# A helical minibinder against L-2,4-diaminobutyric acid acetyltransferase

The starting design is a 76-residue, three-helix minibinder that lies against L-2,4-diaminobutyric acid acetyltransferase mainly through its first two helices.

Target sequence: MKADSIITYRHPRLEDGLEVYHLIKKCPPLDVNSQYYYYLICSDFKNTCVVAEYEQKIIGFISGYLKPENSKCLFIWQVAVAEKARGRKVATNMLKWLTKQPNFSDIQSLETTISPANKLSQNLFMGFAEENKANCQTNSFLDVYHFDTESHAPEILYKIFPLKLNKN

Starting design: MDEVVRLLDEMRKTVREVLRDNGLPNVSEAQYSYALLKFHQQFEYAREKYGLDDDEAIAEARERFSRMIRAYLASQ

Backbone model:
């Protein structure tokens, strides 16, 4: 990275929705939702999401939510990094930045779903578990939080626990 | 941007109304945000599958979301 170029991290804002949408579109095979979805995620979910900025452009995005039945568990939906920004630890730094925010002092676990073919995401989350001296457990995914009947998704559920994130 | 704000506010209002009408006026912030996401999924389904405009899709999503909530409560 050039010395005068800094990647910064922050929670998204409503007005980031469209730029995030375009970032996701450039990151196959991620599922692309509507523009309204990303406006919603960047507003009502902003405190469980992070954007990475470089030269005033969004180059990375993580979305997540606190599980409705266990708000001490952070679930991560999507991790996206612009192709030209890959190999610069952007995803790692976004996840670190997000999980160190004061509102996560009570978080005890992190979960996400990762396809068996997605080695980059697997390495990201296993590395996160190692840095936090946490267990990384895998299971067949059952998607009870979507109220869908899709109980046999090809994804693998990763559970990272226990977490002892920064205190206020 | 004004239309995005209006539409999101309409969704927020609708979700709160449906939850209240089904005896769930005081859900946690995490539960509310998740309900709002589920409502949005019904809204997008209505727009894409049936070609509805935004207001029509909100009305359809309200019906579908209400059924989901009642089914959830019946399973408790």
């Amino acid at each position: 990275m050039k010395a005068d170029s800094i990647i910064t991290y922050r929670h998204p804002r409503l007005e980031d929705g469209l730029e995030v949408y375009h970032l996701i579109k450039k990151c196959p095979p991620l599922d692309v939702n509507s523009q309204y979805y990303y406006y919603l995620i960047c507003s009502d979910f902003k405190n469980t999401c992070v954007v990475a900025e470089y030269e005033q452009k969004i180059i990375g995005f993580i979305s997540g939510y606190l599980k409705p039945e266990n708000s001490k568990c952070l679930f991560i939906w999507q991790v996206a990094v612009a192709e030209k920004a890959r190999g610069r630890k952007v995803a790692t730094n976004m996840l670190k930045w997000l999980t160190k925010q004061p509102n996560f002092s009570d978080i005890q676990s992190l979960e996400t779903t990762i396809s068996p073919a997605n080695k980059l995401s697997q390495n990201l989350f296993m590395g996160f578990a190692e840095e936090n001296k946490a267990n990384c457990q895998t299971n067949s995914f059952l998607d009870v939080y979507h109220f869908d009947t899709e109980s046999h998704a090809p994804e693998i559920l990763y559970k990272i626990f226990p977490l002892k994130l920064n205190k206020n | 941007m004004d239309e995005v704000v209006r539409l999101l506010d309409e969704m927020r209002k609708t979700v709160r109304e449906v939850l209240r009408d089904n005896g769930l006026p005081n859900v946690s912030e995490a539960q509310y945000s998740y309900a709002l996401l589920k409502f949005h999924q019904q809204f997008e389904y209505a727009r894409e599958k049936y070609g509805l405009d935004d207001d029509e899709a909100i009305a359809e999503a309200r019906e579908r979301f209400s059924r989901m909530i009642r089914a959830y409560l019946a399973s408790q």

The binder's N-terminus rests on target Leu14 and Glu15, and helix 1 follows the target's helical stretch from Tyr36 to Asp44. Helix 2 meets the same stretch and extends across target Phe45, Tyr65, Pro68 and Trp77. Helix 3 reaches target Tyr36 and Phe147.

All structures and outcomes are computed, not measured, with shifts in binding read from how a structure prediction model rates each variant's interface. Each step alters the best design so far, called the reference, and is compared with it.

## Helix 1 and the target surface around Ser43

Step 1 combines Leu8→Gln + Tyr34→Asp, and predicted affinity is far lower than for the starting design. On helix 1, Leu8 lies against target Tyr39 and Leu40, whereas glutamine hydrogen-bonds to Ser43 and the Tyr39 backbone. On helix 2, aspartate keeps the tyrosine's contact with target Pro68 but loses Tyr65 and Tyr145. Binder Arg12 also loses its bond to target Ser43, and binder Gln31 leaves target Pro68. The new hydrogen bonds apparently do not repay these losses, though neither change can be blamed alone.

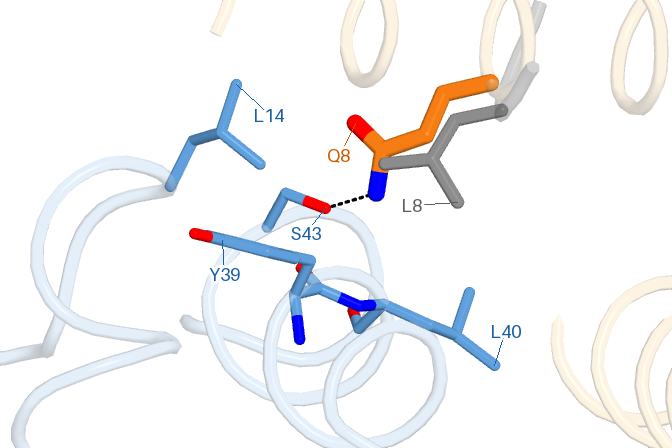
Leu8→Gln, with the old side chain in gray, the new one in orange, and target Leu14, Tyr39, Leu40 and Ser43 in blue. These views use one predicted model apiece and draw its polar contacts as dashes; the description keeps to bonds found in a majority of the models.

With Arg12→Ala in step 2, the design is much less likely to bind, by the model. From helix 1, the arginine hydrogen-bonds to target Ser43 and forms a salt bridge with Asp44. Alanine can do neither, and the model no longer places the binder with confidence, which suggests that these polar links help fix its position.

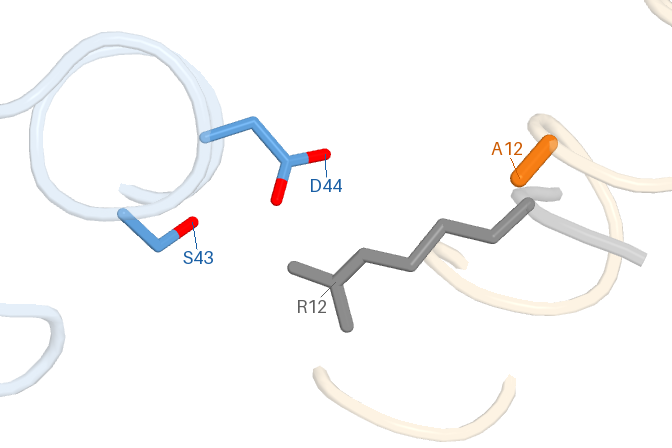
Arg12→Ala beside target Ser43 and Asp44.

## Helix 2 near target Phe147 and Leu66

Step 3, Lys38→Phe, scores below the reference. The lysine, on helix 2, rests against target Phe147. Although two aromatic rings might be expected to pair, the new phenylalanine finds no stable partner on the target, and binder Gln41 meets Phe147 instead. A flexible chain may reach this ring more easily than a rigid one can.

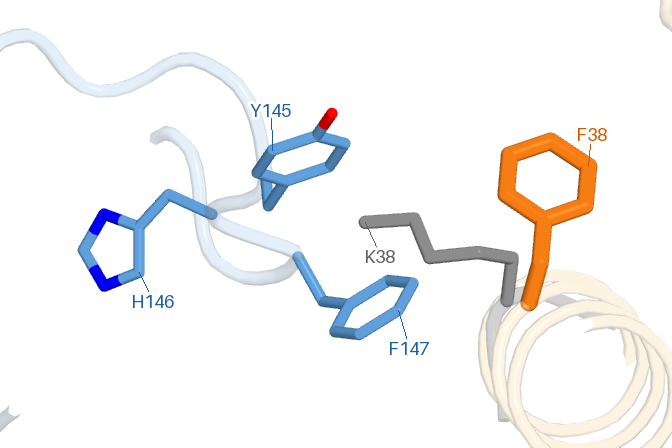
Lys38→Phe with target Tyr145, His146 and Phe147.

Val4→Ile + Ala30→Met, in step 4, gives a much lower predicted affinity. On helix 1, isoleucine keeps the valine's contact with target Tyr39 and adds Tyr36. On helix 2, methionine keeps target Leu66 and adds Ser71, while neighboring binder Gln31 loses target Pro68. The extra bulk may disturb the fit even as it touches more of the target, but the two changes are not tested separately.

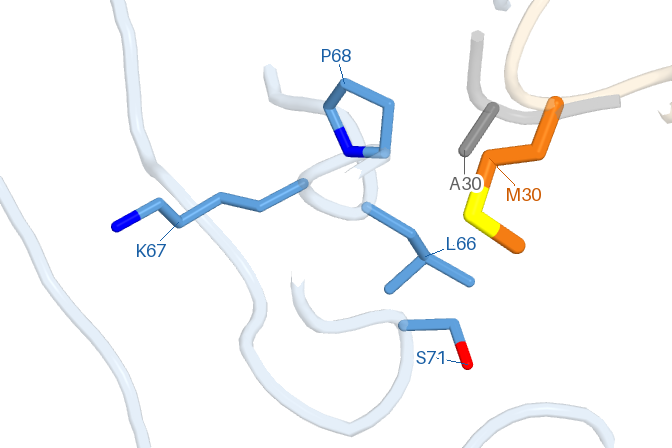
Ala30→Met near target Leu66, Lys67, Pro68 and Ser71.

## Around target Tyr36 and Ser34

Step 5 introduces Phe43→Trp, and the variant scores above the reference. Phenylalanine at this helix 2 position only grazes target Tyr36, while tryptophan settles against it, probably because the larger indole spans the gap. The gain comes even though binder Arg47 loses its close contact with that tyrosine and binder Asp54 loses its hydrogen bond to it. This variant becomes the reference, and Trp43 is carried forward.

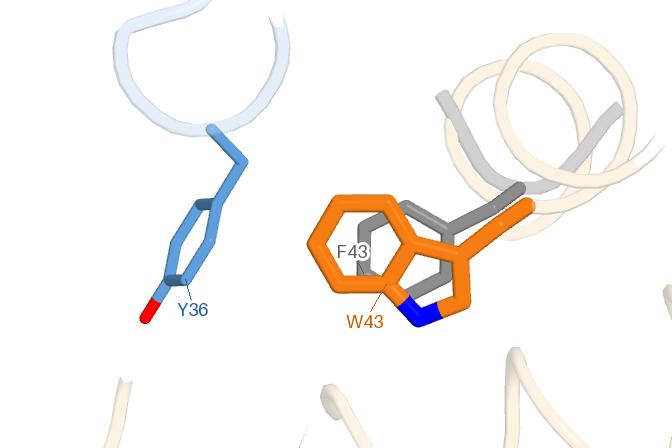
Phe43→Trp next to target Tyr36.

In step 6, Val5→Ser + Glu44→Ala falls far below the new reference in predicted affinity. Position 5, on helix 1, only brushes target Leu14 with either side chain. Glu44, on helix 2, hydrogen-bonds to target Ser34, and alanine makes no lasting contact in its place. Binder Tyr34 picks up target Tyr145 without rescuing the design. The lost hydrogen bond is the most visible explanation, although serine could also destabilize helix 1.

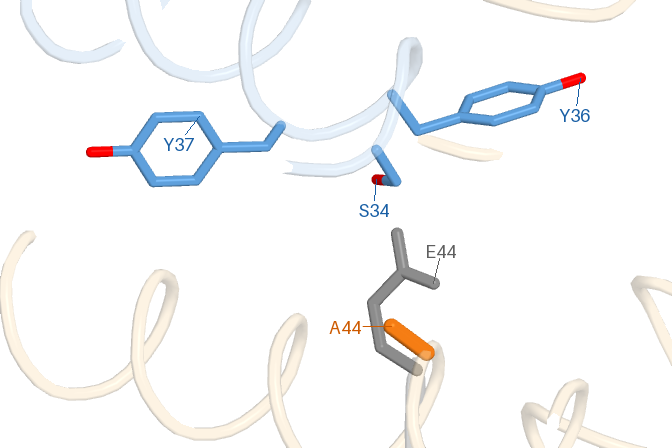
Glu44→Ala with target Ser34, Tyr36 and Tyr37.

## The binder's N-terminal end

Leu8→Glu, in step 7, makes binding far less likely, by the model. The leucine covers target Tyr39 and Leu40, and with glutamate no reliable bound arrangement emerges. A likely cause is the cost of stripping water from a carboxylate to set it against largely nonpolar side chains.

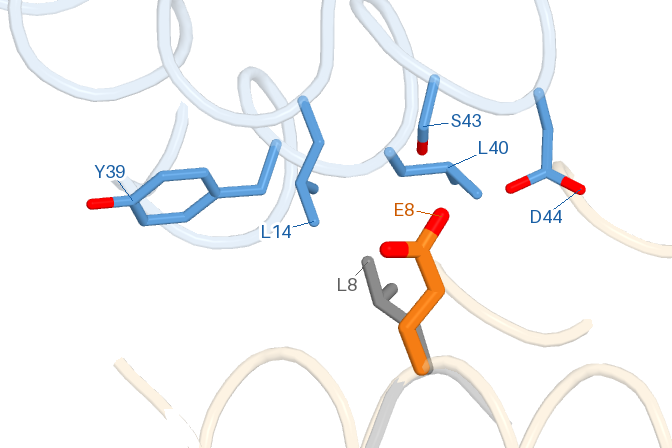
Leu8→Glu, laid onto the earlier design's pose, among target Leu14, Tyr39, Leu40, Ser43 and Asp44.

Step 8, Glu3→Arg, leaves predicted affinity about unchanged. Both side chains make only glancing contact with target Tyr36 from the start of helix 1, so the position seems too peripheral for a charge reversal to matter. The reference keeps Glu3.

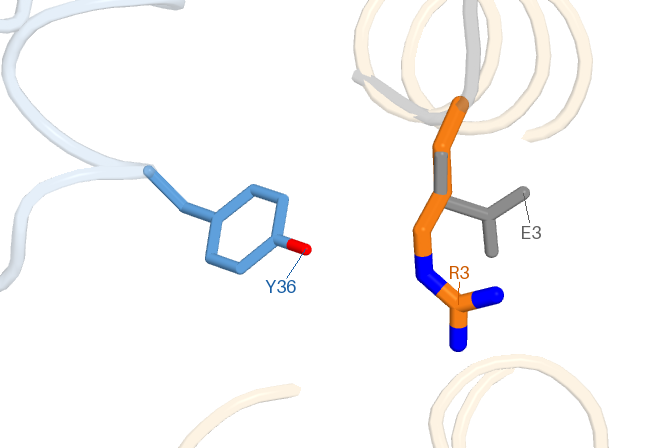
Glu3→Arg near target Tyr36.

After Met1→Trp in step 9, the design scores far below the reference. Methionine, in the loop before helix 1, lies against target Leu14, Glu15 and Tyr39, and tryptophan touches the same residues. The contacts do not explain the drop.

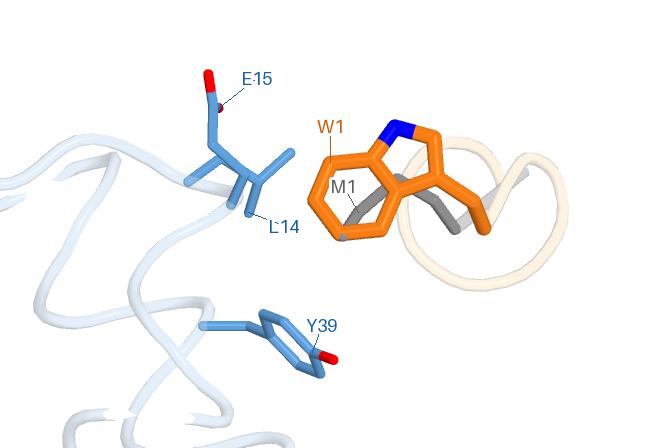
Met1→Trp with target Leu14, Glu15 and Tyr39.

## Helix 2 and the target's aromatic residues

Step 10 makes Leu37→Glu, and predicted affinity is much lower. In the middle of helix 2, the leucine sits among target Tyr37, Phe45 and Trp77. With glutamate, the binder's placement becomes uncertain. This aromatic cluster suits a hydrophobic side chain and appears to offer nothing that would offset a buried charge.

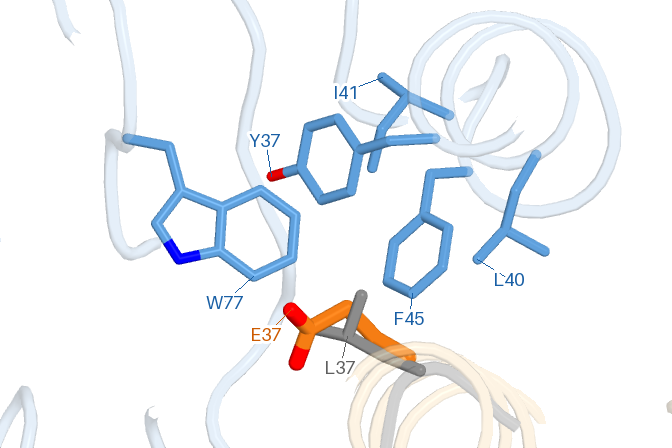
Leu37→Glu among target Tyr37, Leu40, Ile41, Phe45 and Trp77.

The Arg47→Glu variant of step 11 is less likely to bind, by the model. In the reference, this helix 2 arginine only skims target Tyr36, and glutamate has no consistent contact with the target. So faint a contact explains little. An added negative charge one turn from binder Glu44 may be unfavorable.

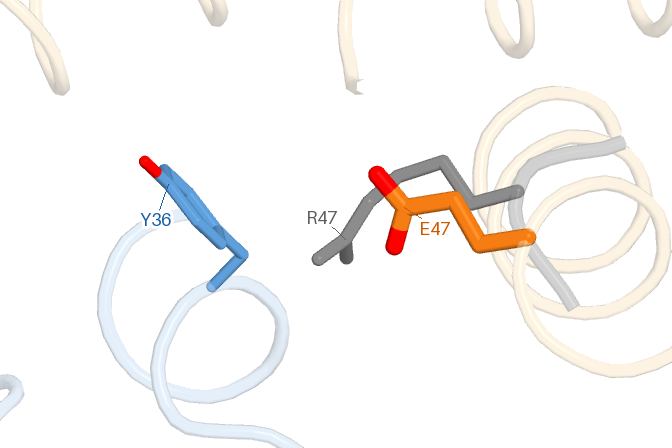
Arg47→Glu beside target Tyr36.

In step 12, Tyr34→Ile scores about level with the reference. From helix 2, isoleucine retains the tyrosine's contacts with target Tyr65 and Pro68 and adds Phe45. Nonpolar bulk therefore seems sufficient here, with no need for a ring or hydroxyl. The reference keeps Tyr34.

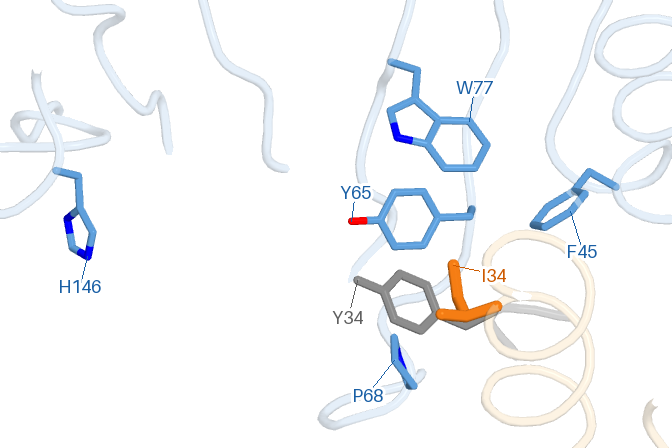
Tyr34→Ile with target Phe45, Tyr65, Pro68, Trp77 and His146.

## Both helices around target Leu40

Step 13 pairs Met1→Lys + Leu8→Ser, and the model rates binding as far less likely. In the reference, both residues lean on target Tyr39, with Met1 also reaching target Leu14 and Glu15, and Leu8 reaching target Leu40. The variant has no dependable position on the target. Trading hydrophobic side chains for a charged one and a small polar one plausibly uncovers this patch, but the share of each is unknown.

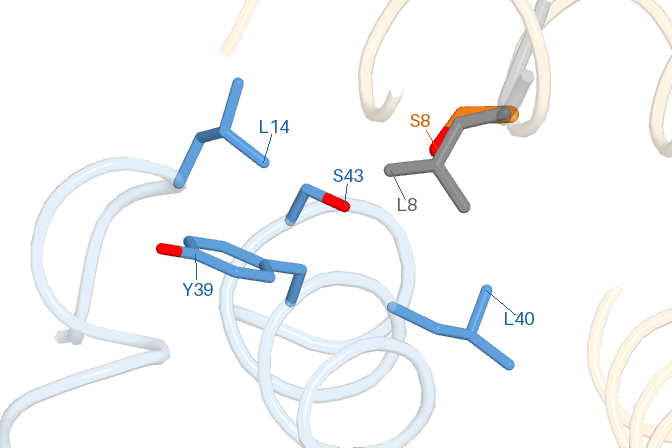
Leu8→Ser near target Leu14, Tyr39, Leu40 and Ser43.

For Leu8→Phe + Leu36→Glu, in step 14, predicted affinity is far lower. The two leucines meet target Leu40 from helices 1 and 2, and binder Leu36 also lies against target Asp44. The model cannot settle on a complex for the variant. Glutamate could be repelled by Asp44 and phenylalanine could crowd the site, so this step does not show whether position 8 accepts a ring.

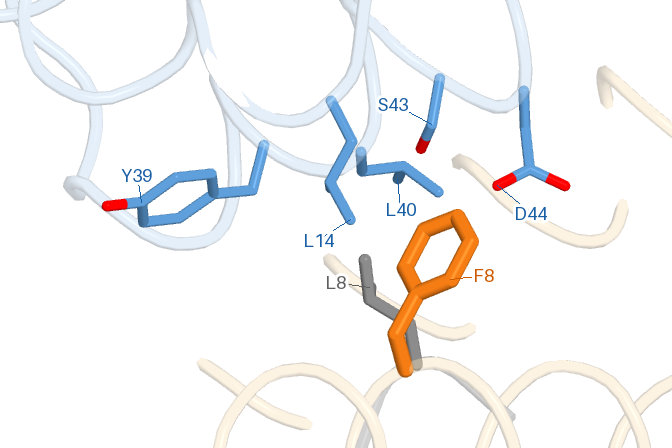
Leu8→Phe, laid onto the earlier design's pose, with target Leu14, Tyr39, Leu40, Ser43 and Asp44.

Step 15 combines Ser33→Gln + His40→Phe, and predicted affinity is higher. Both positions lie on helix 2. Glutamine keeps the serine's contact with target Phe45 and is long enough to hydrogen-bond to the Asp44 backbone. Phenylalanine meets target Tyr36, Tyr37 and Leu40 as histidine does, but its less polar ring may suit them better. Meanwhile, binder Leu37 loses contact with target Tyr37. Either change or both could supply the gain, and both join Trp43 in the new reference.

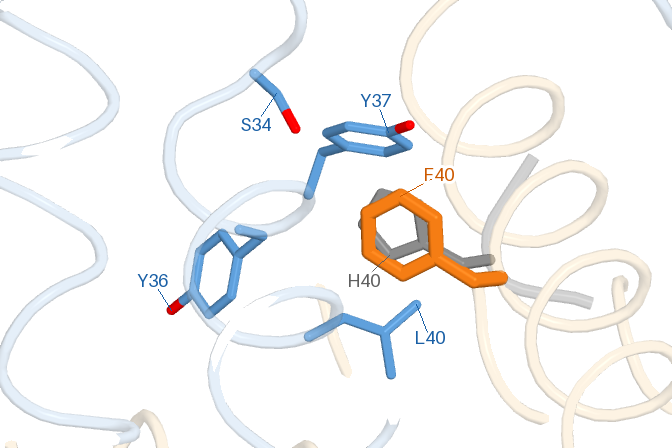
His40→Phe among target Ser34, Tyr36, Tyr37 and Leu40.

Leu36→Pro, in step 16, scores far below this reference. The leucine fits against target Leu40 and Asp44, which proline hardly reaches. Binder Gln33 loses its hydrogen bond to the Asp44 backbone, and binder Ala30 gains contact with target Ser71. Proline lacks the amide hydrogen that a helix relies on, so it probably distorts helix 2 as well as removing hydrophobic surface.

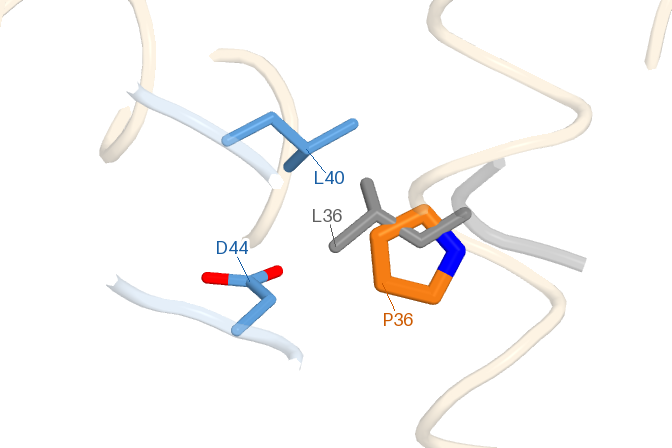
Leu36→Pro beside target Leu40 and Asp44.

With Leu7→Ala + Leu8→Val in step 17, the design is much less likely to bind, by the model. On helix 1, Leu7 rests on target Tyr36, which alanine scarcely touches. Valine gives up the hold of Leu8 on target Tyr39 and only grazes Leu40 and Asp44, while binder Arg12 loses its bond to target Ser43. Both replacements are nonpolar, which suggests that reach matters too, at one position or both.

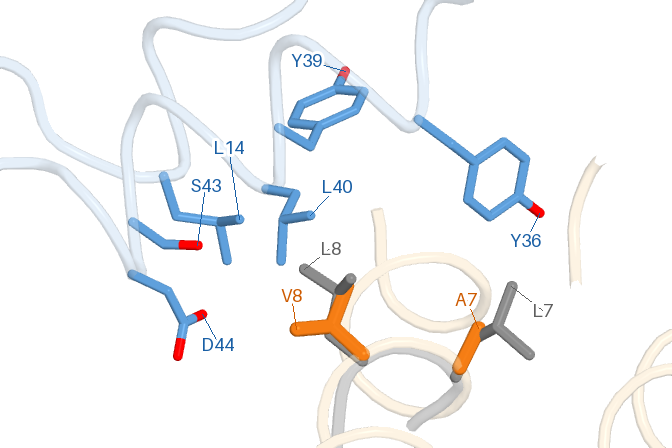
Leu7→Ala + Leu8→Val with target Leu14, Tyr36, Tyr39, Leu40, Ser43 and Asp44.

## The whole interface

The best design overall is that of step 15, carrying Ser33→Gln + His40→Phe + Phe43→Trp. Its predicted affinity is far higher than that of the starting design, and its interface is modelled with confidence.

Final design: MDEVVRLLDEMRKTVREVLRDNGLPNVSEAQYQYALLKFFQQWEYAREKYGLDDDEAIAEARERFSRMIRAYLASQ

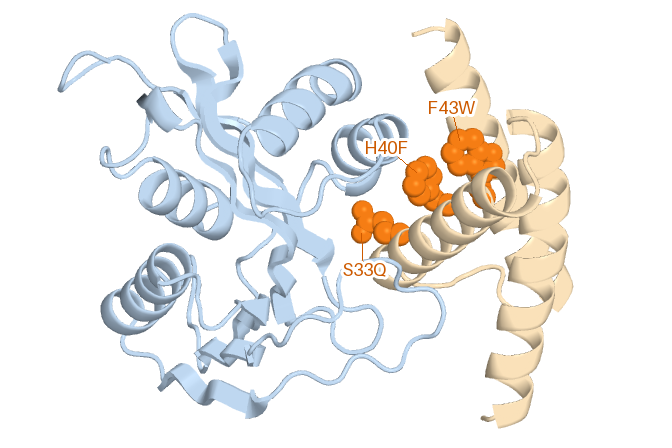
The final complex, with the target in pale blue, the binder in pale orange, and the changed side chains Gln33, Phe40 and Trp43 as orange spheres.

The predictions favor a binder that covers the target's hydrophobic surface from Tyr36 to Phe45 with well-fitted nonpolar side chains. Binder Leu8 serves target Tyr39 and Leu40, binder Leu36 also meets Leu40, and binder Leu37 lies against target Phe45 and Trp77. Target Tyr36 prefers tryptophan to phenylalanine at binder position 43, and methionine is preferred to tryptophan at position 1. Binder Gln33 and Phe40 are favored as a pair, supplying a hydrogen bond to the target backbone and a nonpolar ring. Among the other polar links, the model favors keeping binder Arg12 against target Ser43 and Asp44 and, less certainly, binder Glu44 against target Ser34.

Binder position 3 tolerates either charge, and position 34 accepts tyrosine or isoleucine, while Lys38 and Arg47 score above the replacements tried. The predictions argue against negative charge at positions 8 and 37, proline at 36, shortening Leu7 and Leu8 together, and enlarging Val4 and Ala30 together.